User: A loop phenylalanine near the N-terminus stands out in this site on a bacterial putative addiction module antidote protein. How does the antibody Fv meet it?

Target: MPIMTNPFDPADYLTDEESRAEYLRLSFESGDAAEIAEGLGTVARALGMSRIATDAHLSRPALYRALARDGNPSLDTILRVIKALDLQLTVRPAQRQSEPAS

Starting design: VH: QVQLVQSGAEVKKPGASVKVSCKASGYSLTDVFFNWMRQAPGQGLEWMGWIDLSDGKTKYADKFQGRVTFTLDTSISTAYMELSRLRSDDTAVYYCARFHLHYETLVYWGQGTLVTVSS VL: DVVMTQSPLSLPVTLGQPASISCRSSQSLVDSYGYTLLHWYLQKPGQSPQLLIYKASRRFSGVPDRFSGSGSGTDFTLKISRVEAEDVGVYYCMQTIGESLTFGQGTKLEIK

Computed backbone of the complex, before any changes:
């Protein structure tokens, strides 16, 4: 039976509030639902999945499924998780980028 | 926005040592390792190892174990790579790059440092 | 160490035509959380490598959508839907699943 090894886990390096917030900022900035779910999952693992599930009012299996790499969490689930992470979701206008020369 | 600036080109004789510096401008909460690579003329990229920014632990590629040393000076955001007992086949461009926690890969690279070892 | 094998090593392409580069790893690049830790870089002439694709299929910021990555397990492909002059250079695949990072040999893309 092959042994799966993963010596690096980003969750092990998310040891303070600022690094966790920056990690999630990049996840949301991607604009990709799968990457956002993965980012939330990584930060939840860093803080403890059982604690986050309790605070989000979700069972542990439901939290694991929602934030898995192929998960498709509802907006309600995402907002519960963000609140359980002691974070606030806000929006701002998109920043204008330089247009390429035509 | 991280920029990595490396020290200038070096010419060395076989048997000498070289120490290349890599200074980061800007601070990143999500960069976790300095990595070192080299590229011999006309050849591909070769990984030499990394040094962990948080605790100074190192990993060296087997090929360089015993000849290479990575160090940090965190007060000036600078990493160093020292390669000893130089041989002519150590002639290469040496790159530093930082491993980014989110992308889980190398994102920002230094401009490279040419080290020429000639007999 | 994980061995990364690219093909072709030389790729002449006509402007505006598609290009495809293959990368094979000696072991699975899927980590215990299901993420595929295979990345693509372009090194333009005289420049440092730049990230194109991370985690097999995700385009890095600013990379045109004519670049796409695919594959799973041990077999990966980088595609350029329409090659432009600025795409000239050497393409590398690279893995980050192990503690040691390894690159493919490189694929030199040239306009013929």
């Amino acid at each position: 039976m092959p042994i799966m090894t993963n010596p690096f886990d980003p969750a092990d390096y998310l040891t303070d509030e600022e690094s966790r917030a920056e990690y999630l900022r990049l996840s949301f900035e991607s604009g990709d639902a799968a990457e956002i779910a993965e980012g939330l999952g990584t930060v939840a693992r860093a803080l403890g999945m059982s604690r986050i599930a309790t605070d989000a009012h979700l069972s542990r299996p439901a939290l694991y499924r929602a934030l898995a790499r192929d998960g498709n969490p509802s907006l309600d689930t995402i907002l519960r998780v963000i609140k359980a992470l002691d974070l606030q979701l806000t929006v701002r206008p998109a920043q204008r980028q330089s247009e390429p020369a035509s | 926005q991280v920029q990595l600036v490396q020290s200038g080109a070096e010419v060395k004789k076989p048997g000498a040592s070289v120490k290349v510096s890599c200074k980061a401008s800007g601070y990143s909460l999500t960069d976790v390792f300095f990595n070192w690579m080299r590229q011999a003329p006309g050849q591909g990229l070769e990984w030499m190892g990394w040094i962990d920014l948080s605790d100074g632990k190192t990993k060296y590629a087997d090929k360089f174990q015993g000849r290479v040393t990575f160090t940090l000076d965190t007060s000036i955001s600078t990493a160093y790579m020292e390669l000893s007992r130089l041989r002519s086949d150590d002639t290469a461009v040496y790159y530093c790059a930082r491993f980014h926690l989110h992308y889980e890969t190398l994102v920002y690279w230094g401009q490279g440092t040419l080290v020429t070892v000639s007999s | 160490d994980v061995v990364m094998t690219q093909s072709p090593l030389s790729l002449p392409v006509t402007l505006g035509q598609p290009a495809s580069i293959s990368c094979r790893s000696s072991q699975s690049l899927v980590d215990s959380y299901g993420y595929t830790l295979l990345h693509w870089y372009l090194q333009k002439p005289g420049q440092s490598p730049q990230l194109l694709i991370y985690k097999a299929s995700r385009r890095f910021s600013g990379v045109p959508d004519r670049f796409s990555g695919s594959g799973s397990g041990t077999d990966f492909t980088l595609k350029i839907s329409r090659v432009e002059a600025e795409d000239v250079g050497v393409y590398y695949c690279m893995q980050t699943i192990g503690e040691s990072l390894t690159f493919g040999q490189g694929t030199k893309l040239e306009i013929k």

Model: That is target Phe8, surrounded by heavy Val32, Phe33, Phe99, Leu101 and Glu104, with each chain numbered sequentially. The heavy chain also reaches the target's helical Tyr13, Glu22 and Tyr23, while the light chain faces charged residues, including Glu35, Glu38 and Arg69. The structures, and every verdict on whether binding rises, falls or holds, are computed rather than measured.

User: What does heavy Val32Tyr do?

Model: The modelled interaction gets weaker. This CDR-H1 valine rests against target Phe8 and Tyr13. The tyrosine variant has no reliable predicted placement, so contacts cannot explain the loss. Valine stays.

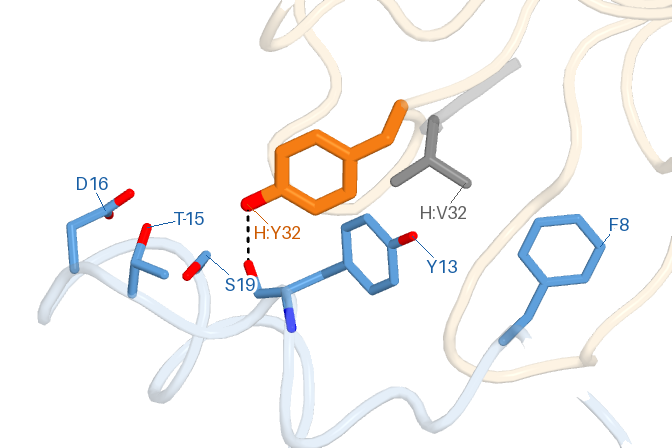
Heavy Val32Tyr, with the old side chain gray, the new one orange, and nearby target residues, including Phe8 and Tyr13, blue. Throughout, dashed lines are the polar contacts of just the one model drawn; the text follows the consensus of the predictions, so the two can differ.

User: And heavy Tyr103Asn, in CDR-H3?

Model: It weakens the modelled interaction, so tyrosine is kept. The ring only grazes target Leu26, and the variant's binding geometry is uncertain. Tyrosine may support the loop's shape, but that is an inference.

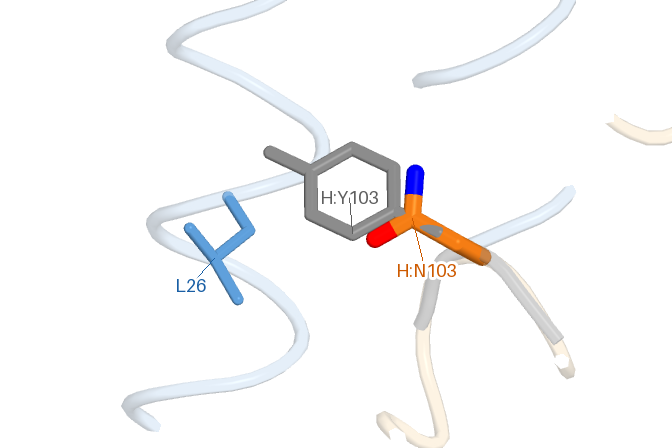
Heavy Tyr103Asn beside target Leu26.

User: How does heavy Thr30Leu fare?

Model: The modelled interaction gets much stronger, making this the best design so far. Threonine in CDR-H1 lies against target Glu22, whereas leucine also reaches Ser19 and Tyr23. A longer, nonpolar side chain probably covers this helix face better. The gain comes even though heavy His102 stops packing against target Ser27, and heavy Glu104 against Phe8.

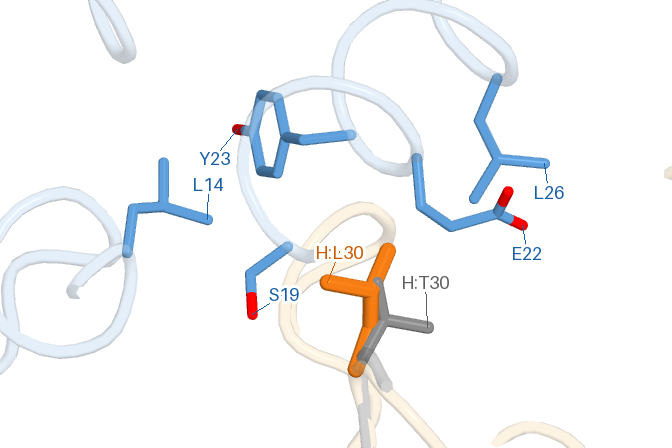
Heavy Thr30Leu with target Leu14, Ser19, Glu22, Tyr23 and Leu26.

User: With that leucine in place, what about heavy Tyr27Ile?

Model: The modelled interaction is essentially unchanged. Neither residue makes a lasting target contact from this CDR-H1 position, which may explain the indifference. The mutation is not carried forward.

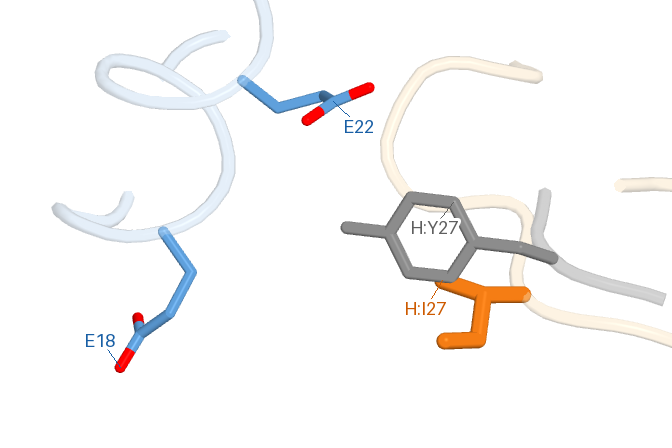
Heavy Tyr27Ile with target Glu18 and Glu22.

User: What happens with light Ser32Asn?

Model: It leaves the modelled interaction about where it was. The CDR-L1 serine brushes target Met4 and Asn6, and asparagine holds no consistent contact, so those faint touches seem to count for little. Serine remains.

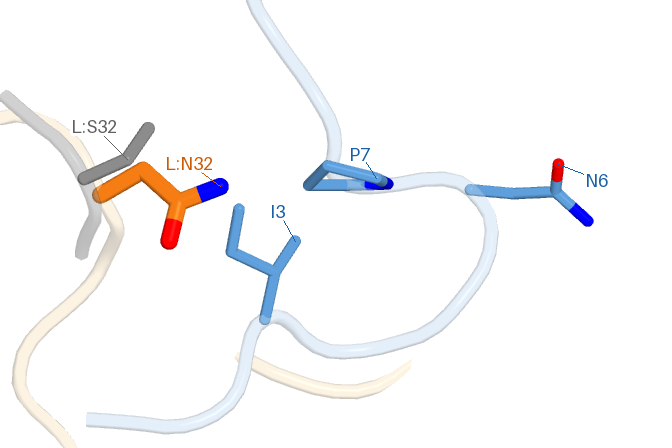
Light Ser32Asn with target Ile3, Asn6 and Pro7.

User: What does the trial of heavy His102Ser show?

Model: A much weaker modelled interaction, so histidine stays. From CDR-H3, it nestles against target Tyr23, Leu26 and Glu35 and hydrogen-bonds to the side chain and backbone of Ser27. Serine retains only Tyr23. The binder also shifts, losing the hydrogen bonds from the light Gly34 backbone to target Arg69 and from light Tyr54 to Glu35. Histidine's flat ring and polar nitrogens appear to anchor the wider interface.

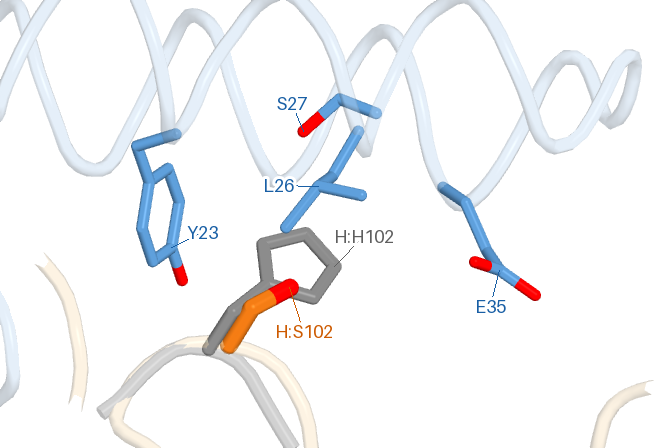
Heavy His102Ser among target Tyr23, Leu26, Ser27 and Glu35.

User: And light Glu99Ser, in CDR-L3?

Model: The modelled interaction holds steady. Either side chain merely skims target Pro7, suggesting that the charge matters little here. Heavy Phe33 picks up a contact with target Tyr13 without evident benefit, and glutamate is retained.

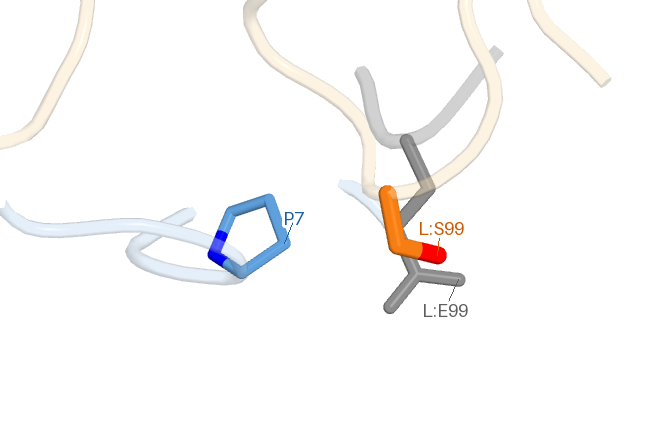
Light Glu99Ser beside target Pro7.

User: What about light Ile97Glu, in the same loop?

Model: There is no appreciable change in the modelled interaction. Isoleucine leans on target Met4, while glutamate finds no stable partner. That peripheral nonpolar contact looks dispensable, though the best design so far keeps isoleucine.

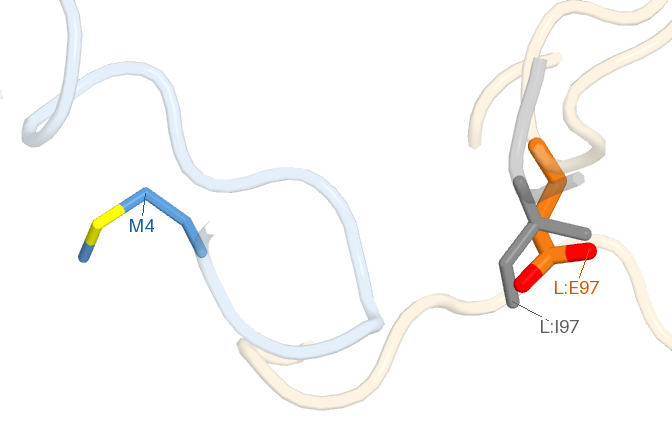
Light Ile97Glu with target Met4.

User: How does light Tyr33Ile compare?

Model: The modelled interaction stays about level. This CDR-L1 tyrosine touches target Asp9 and Arg45 and hydrogen-bonds to Asp9, whereas isoleucine keeps only Arg45. The bond may offer little over bonding to water. The mutation is set aside.

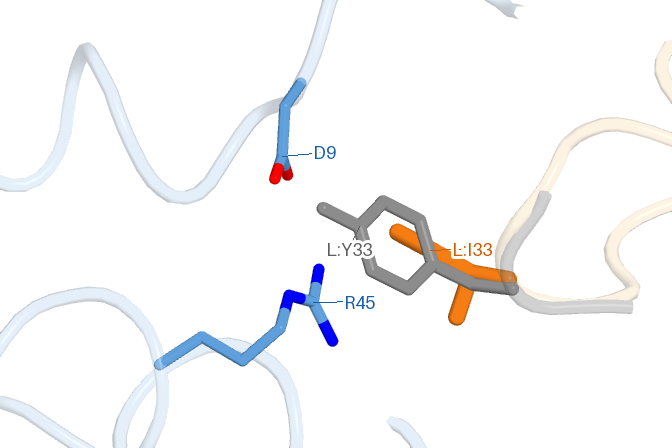
Light Tyr33Ile with target Asp9 and Arg45.

User: What comes of heavy Val32Phe?

Model: About the same modelled interaction, so valine remains. Phenylalanine keeps target Tyr13 but gives up Phe8. Heavy Phe33, Asp52 and Ser54 gain packing against Tyr13, while heavy Leu101 loses target Leu14 and Tyr23, and these changes may cancel. Since this ring is tolerated, tyrosine's earlier penalty may stem from its hydroxyl rather than size alone.

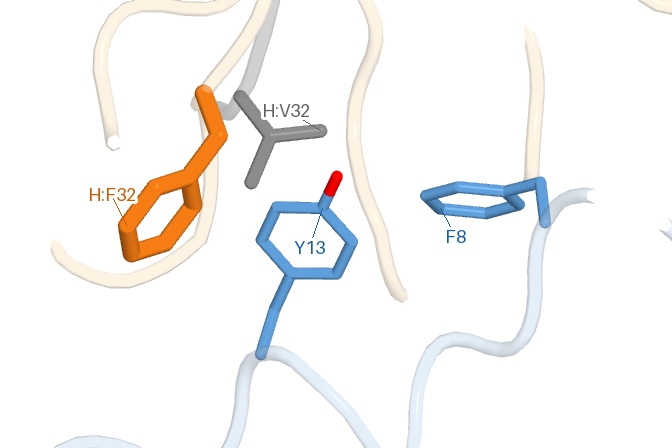
Heavy Val32Phe with target Phe8 and Tyr13.

User: And light Arg58Ser, in CDR-L2?

Model: The modelled interaction gets weaker, and arginine is kept. It forms salt bridges with target Glu35 and Glu38, whereas serine offers just a hydrogen bond to Glu35. The binder moves, parting heavy Leu29 from target Glu22 and light Gly34 from Arg69. New contacts, heavy Phe33 with target Tyr13 and light Tyr35 with the Glu38 backbone, apparently cannot replace the charge pairing.

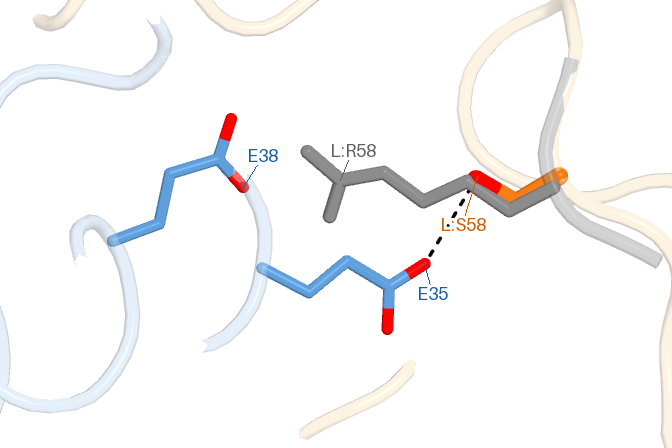
Light Arg58Ser with target Glu35 and Glu38.

User: What does heavy His102Asn do?

Model: It makes the modelled interaction far weaker, so histidine stays. The variant cannot be placed with confidence, leaving the fate of the target Ser27 hydrogen bonds and neighbouring packing unknown. Together with the serine result, this suggests that polarity alone cannot substitute for the ring.

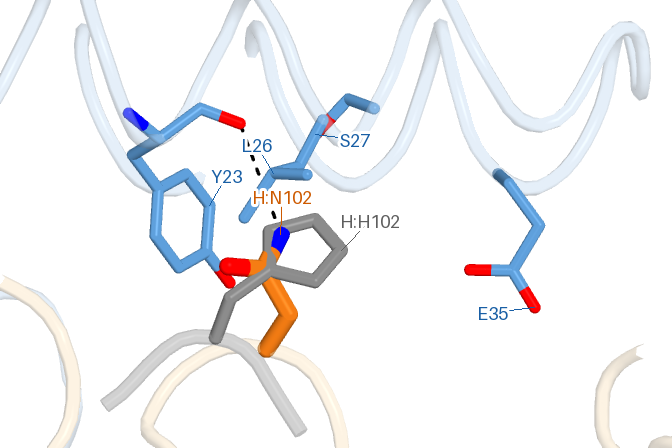
Heavy His102Asn with target Tyr23, Leu26, Ser27 and Glu35.

User: What about light Tyr35Ile?

Model: The modelled interaction gets stronger, and the mutation joins heavy Thr30Leu in the best design so far. The CDR-L1 tyrosine sits against target Glu38 and Arg69. Isoleucine keeps only Glu38, and the light Gly34 backbone loses its hydrogen bond to Arg69. These losses do not explain the gain, although a more compact side chain may fit more easily here.

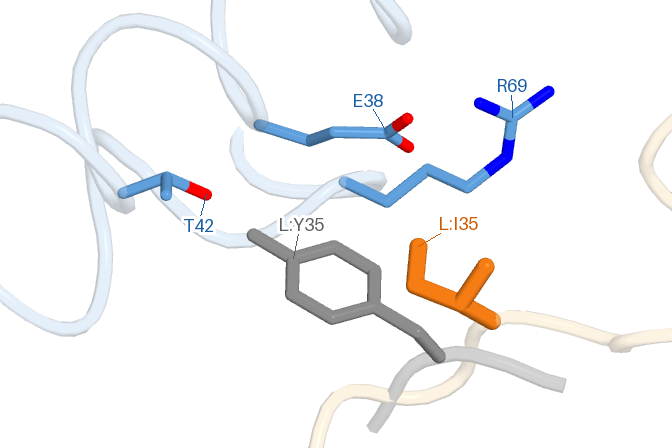
Light Tyr35Ile with target Glu38, Thr42 and Arg69.

User: How does light Arg58Thr fare on that design?

Model: The modelled interaction weakens sharply, so arginine remains. Despite lying near the positive target Arg69, it bridges Glu35 and Glu38, while threonine hardly reaches Glu35 and Arg69. Light Tyr54 gains packing against Glu35, but heavy Glu104 now sits close to the similarly negative target Glu38. As with serine, a short neutral residue probably leaves this acidic patch uncompensated.

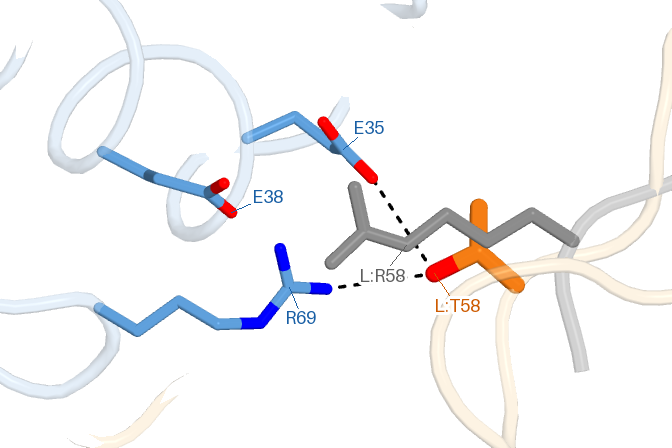
Light Arg58Thr with target Glu35, Glu38 and Arg69.

User: And heavy Asp52Arg, in CDR-H2?

Model: This strengthens the modelled interaction and is carried forward. Aspartate hydrogen-bonds to target Tyr13, and arginine does so while also lying against it. The longer side chain's added contact plausibly accounts for the gain. Light Arg58 loses its packing against target Glu35 but keeps its salt bridges.

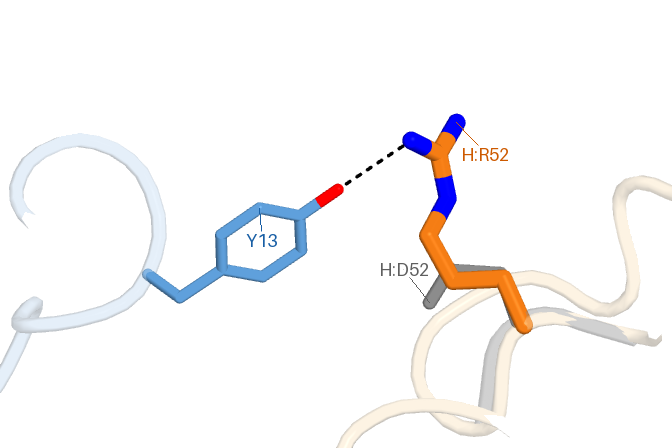
Heavy Asp52Arg beside target Tyr13.

User: Which design is best overall?

Model: The one combining heavy Thr30Leu/Asp52Arg with light Tyr35Ile. Its modelled interaction is much stronger than the starting design's, and its interface is confidently predicted.

Final design: VH: QVQLVQSGAEVKKPGASVKVSCKASGYSLLDVFFNWMRQAPGQGLEWMGWIRLSDGKTKYADKFQGRVTFTLDTSISTAYMELSRLRSDDTAVYYCARFHLHYETLVYWGQGTLVTVSS VL: DVVMTQSPLSLPVTLGQPASISCRSSQSLVDSYGITLLHWYLQKPGQSPQLLIYKASRRFSGVPDRFSGSGSGTDFTLKISRVEAEDVGVYYCMQTIGESLTFGQGTKLEIK

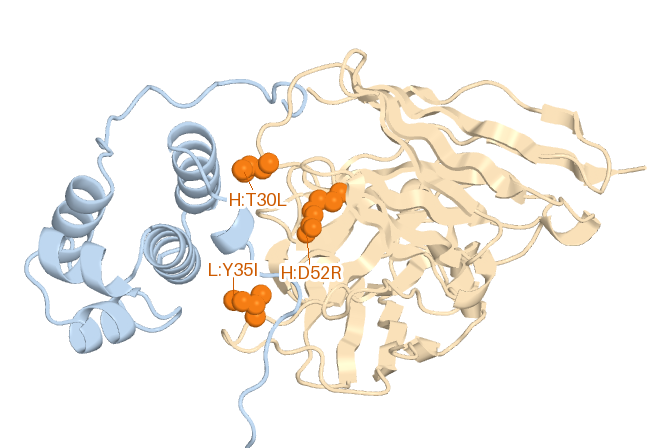
The whole final complex, with the target pale blue, the binder pale orange and the side chains that differ from the start as orange spheres.

User: What does this target want from a binder?

Model: The predictions favor nonpolar coverage of the target helix around Ser19, Glu22 and Tyr23, supplied by leucine at heavy 30. At heavy 52 they favor arginine, which both bonds to and packs against target Tyr13, and at light 35 they prefer isoleucine to tyrosine. Heavy 102 needs histidine for packing and for hydrogen bonds to target Ser27, while light 58 needs a long, positive side chain for Glu35 and Glu38. Heavy Phe33, Phe99 and Leu101 enclose target Phe8, though no trial tests them.

Heavy 27 and light 32, 33, 97 and 99 tolerate the substitutions tried, without predicted gain. The predictions argue against small polar replacements at heavy 102, short neutral residues at light 58, asparagine at heavy 103 and tyrosine at heavy 32.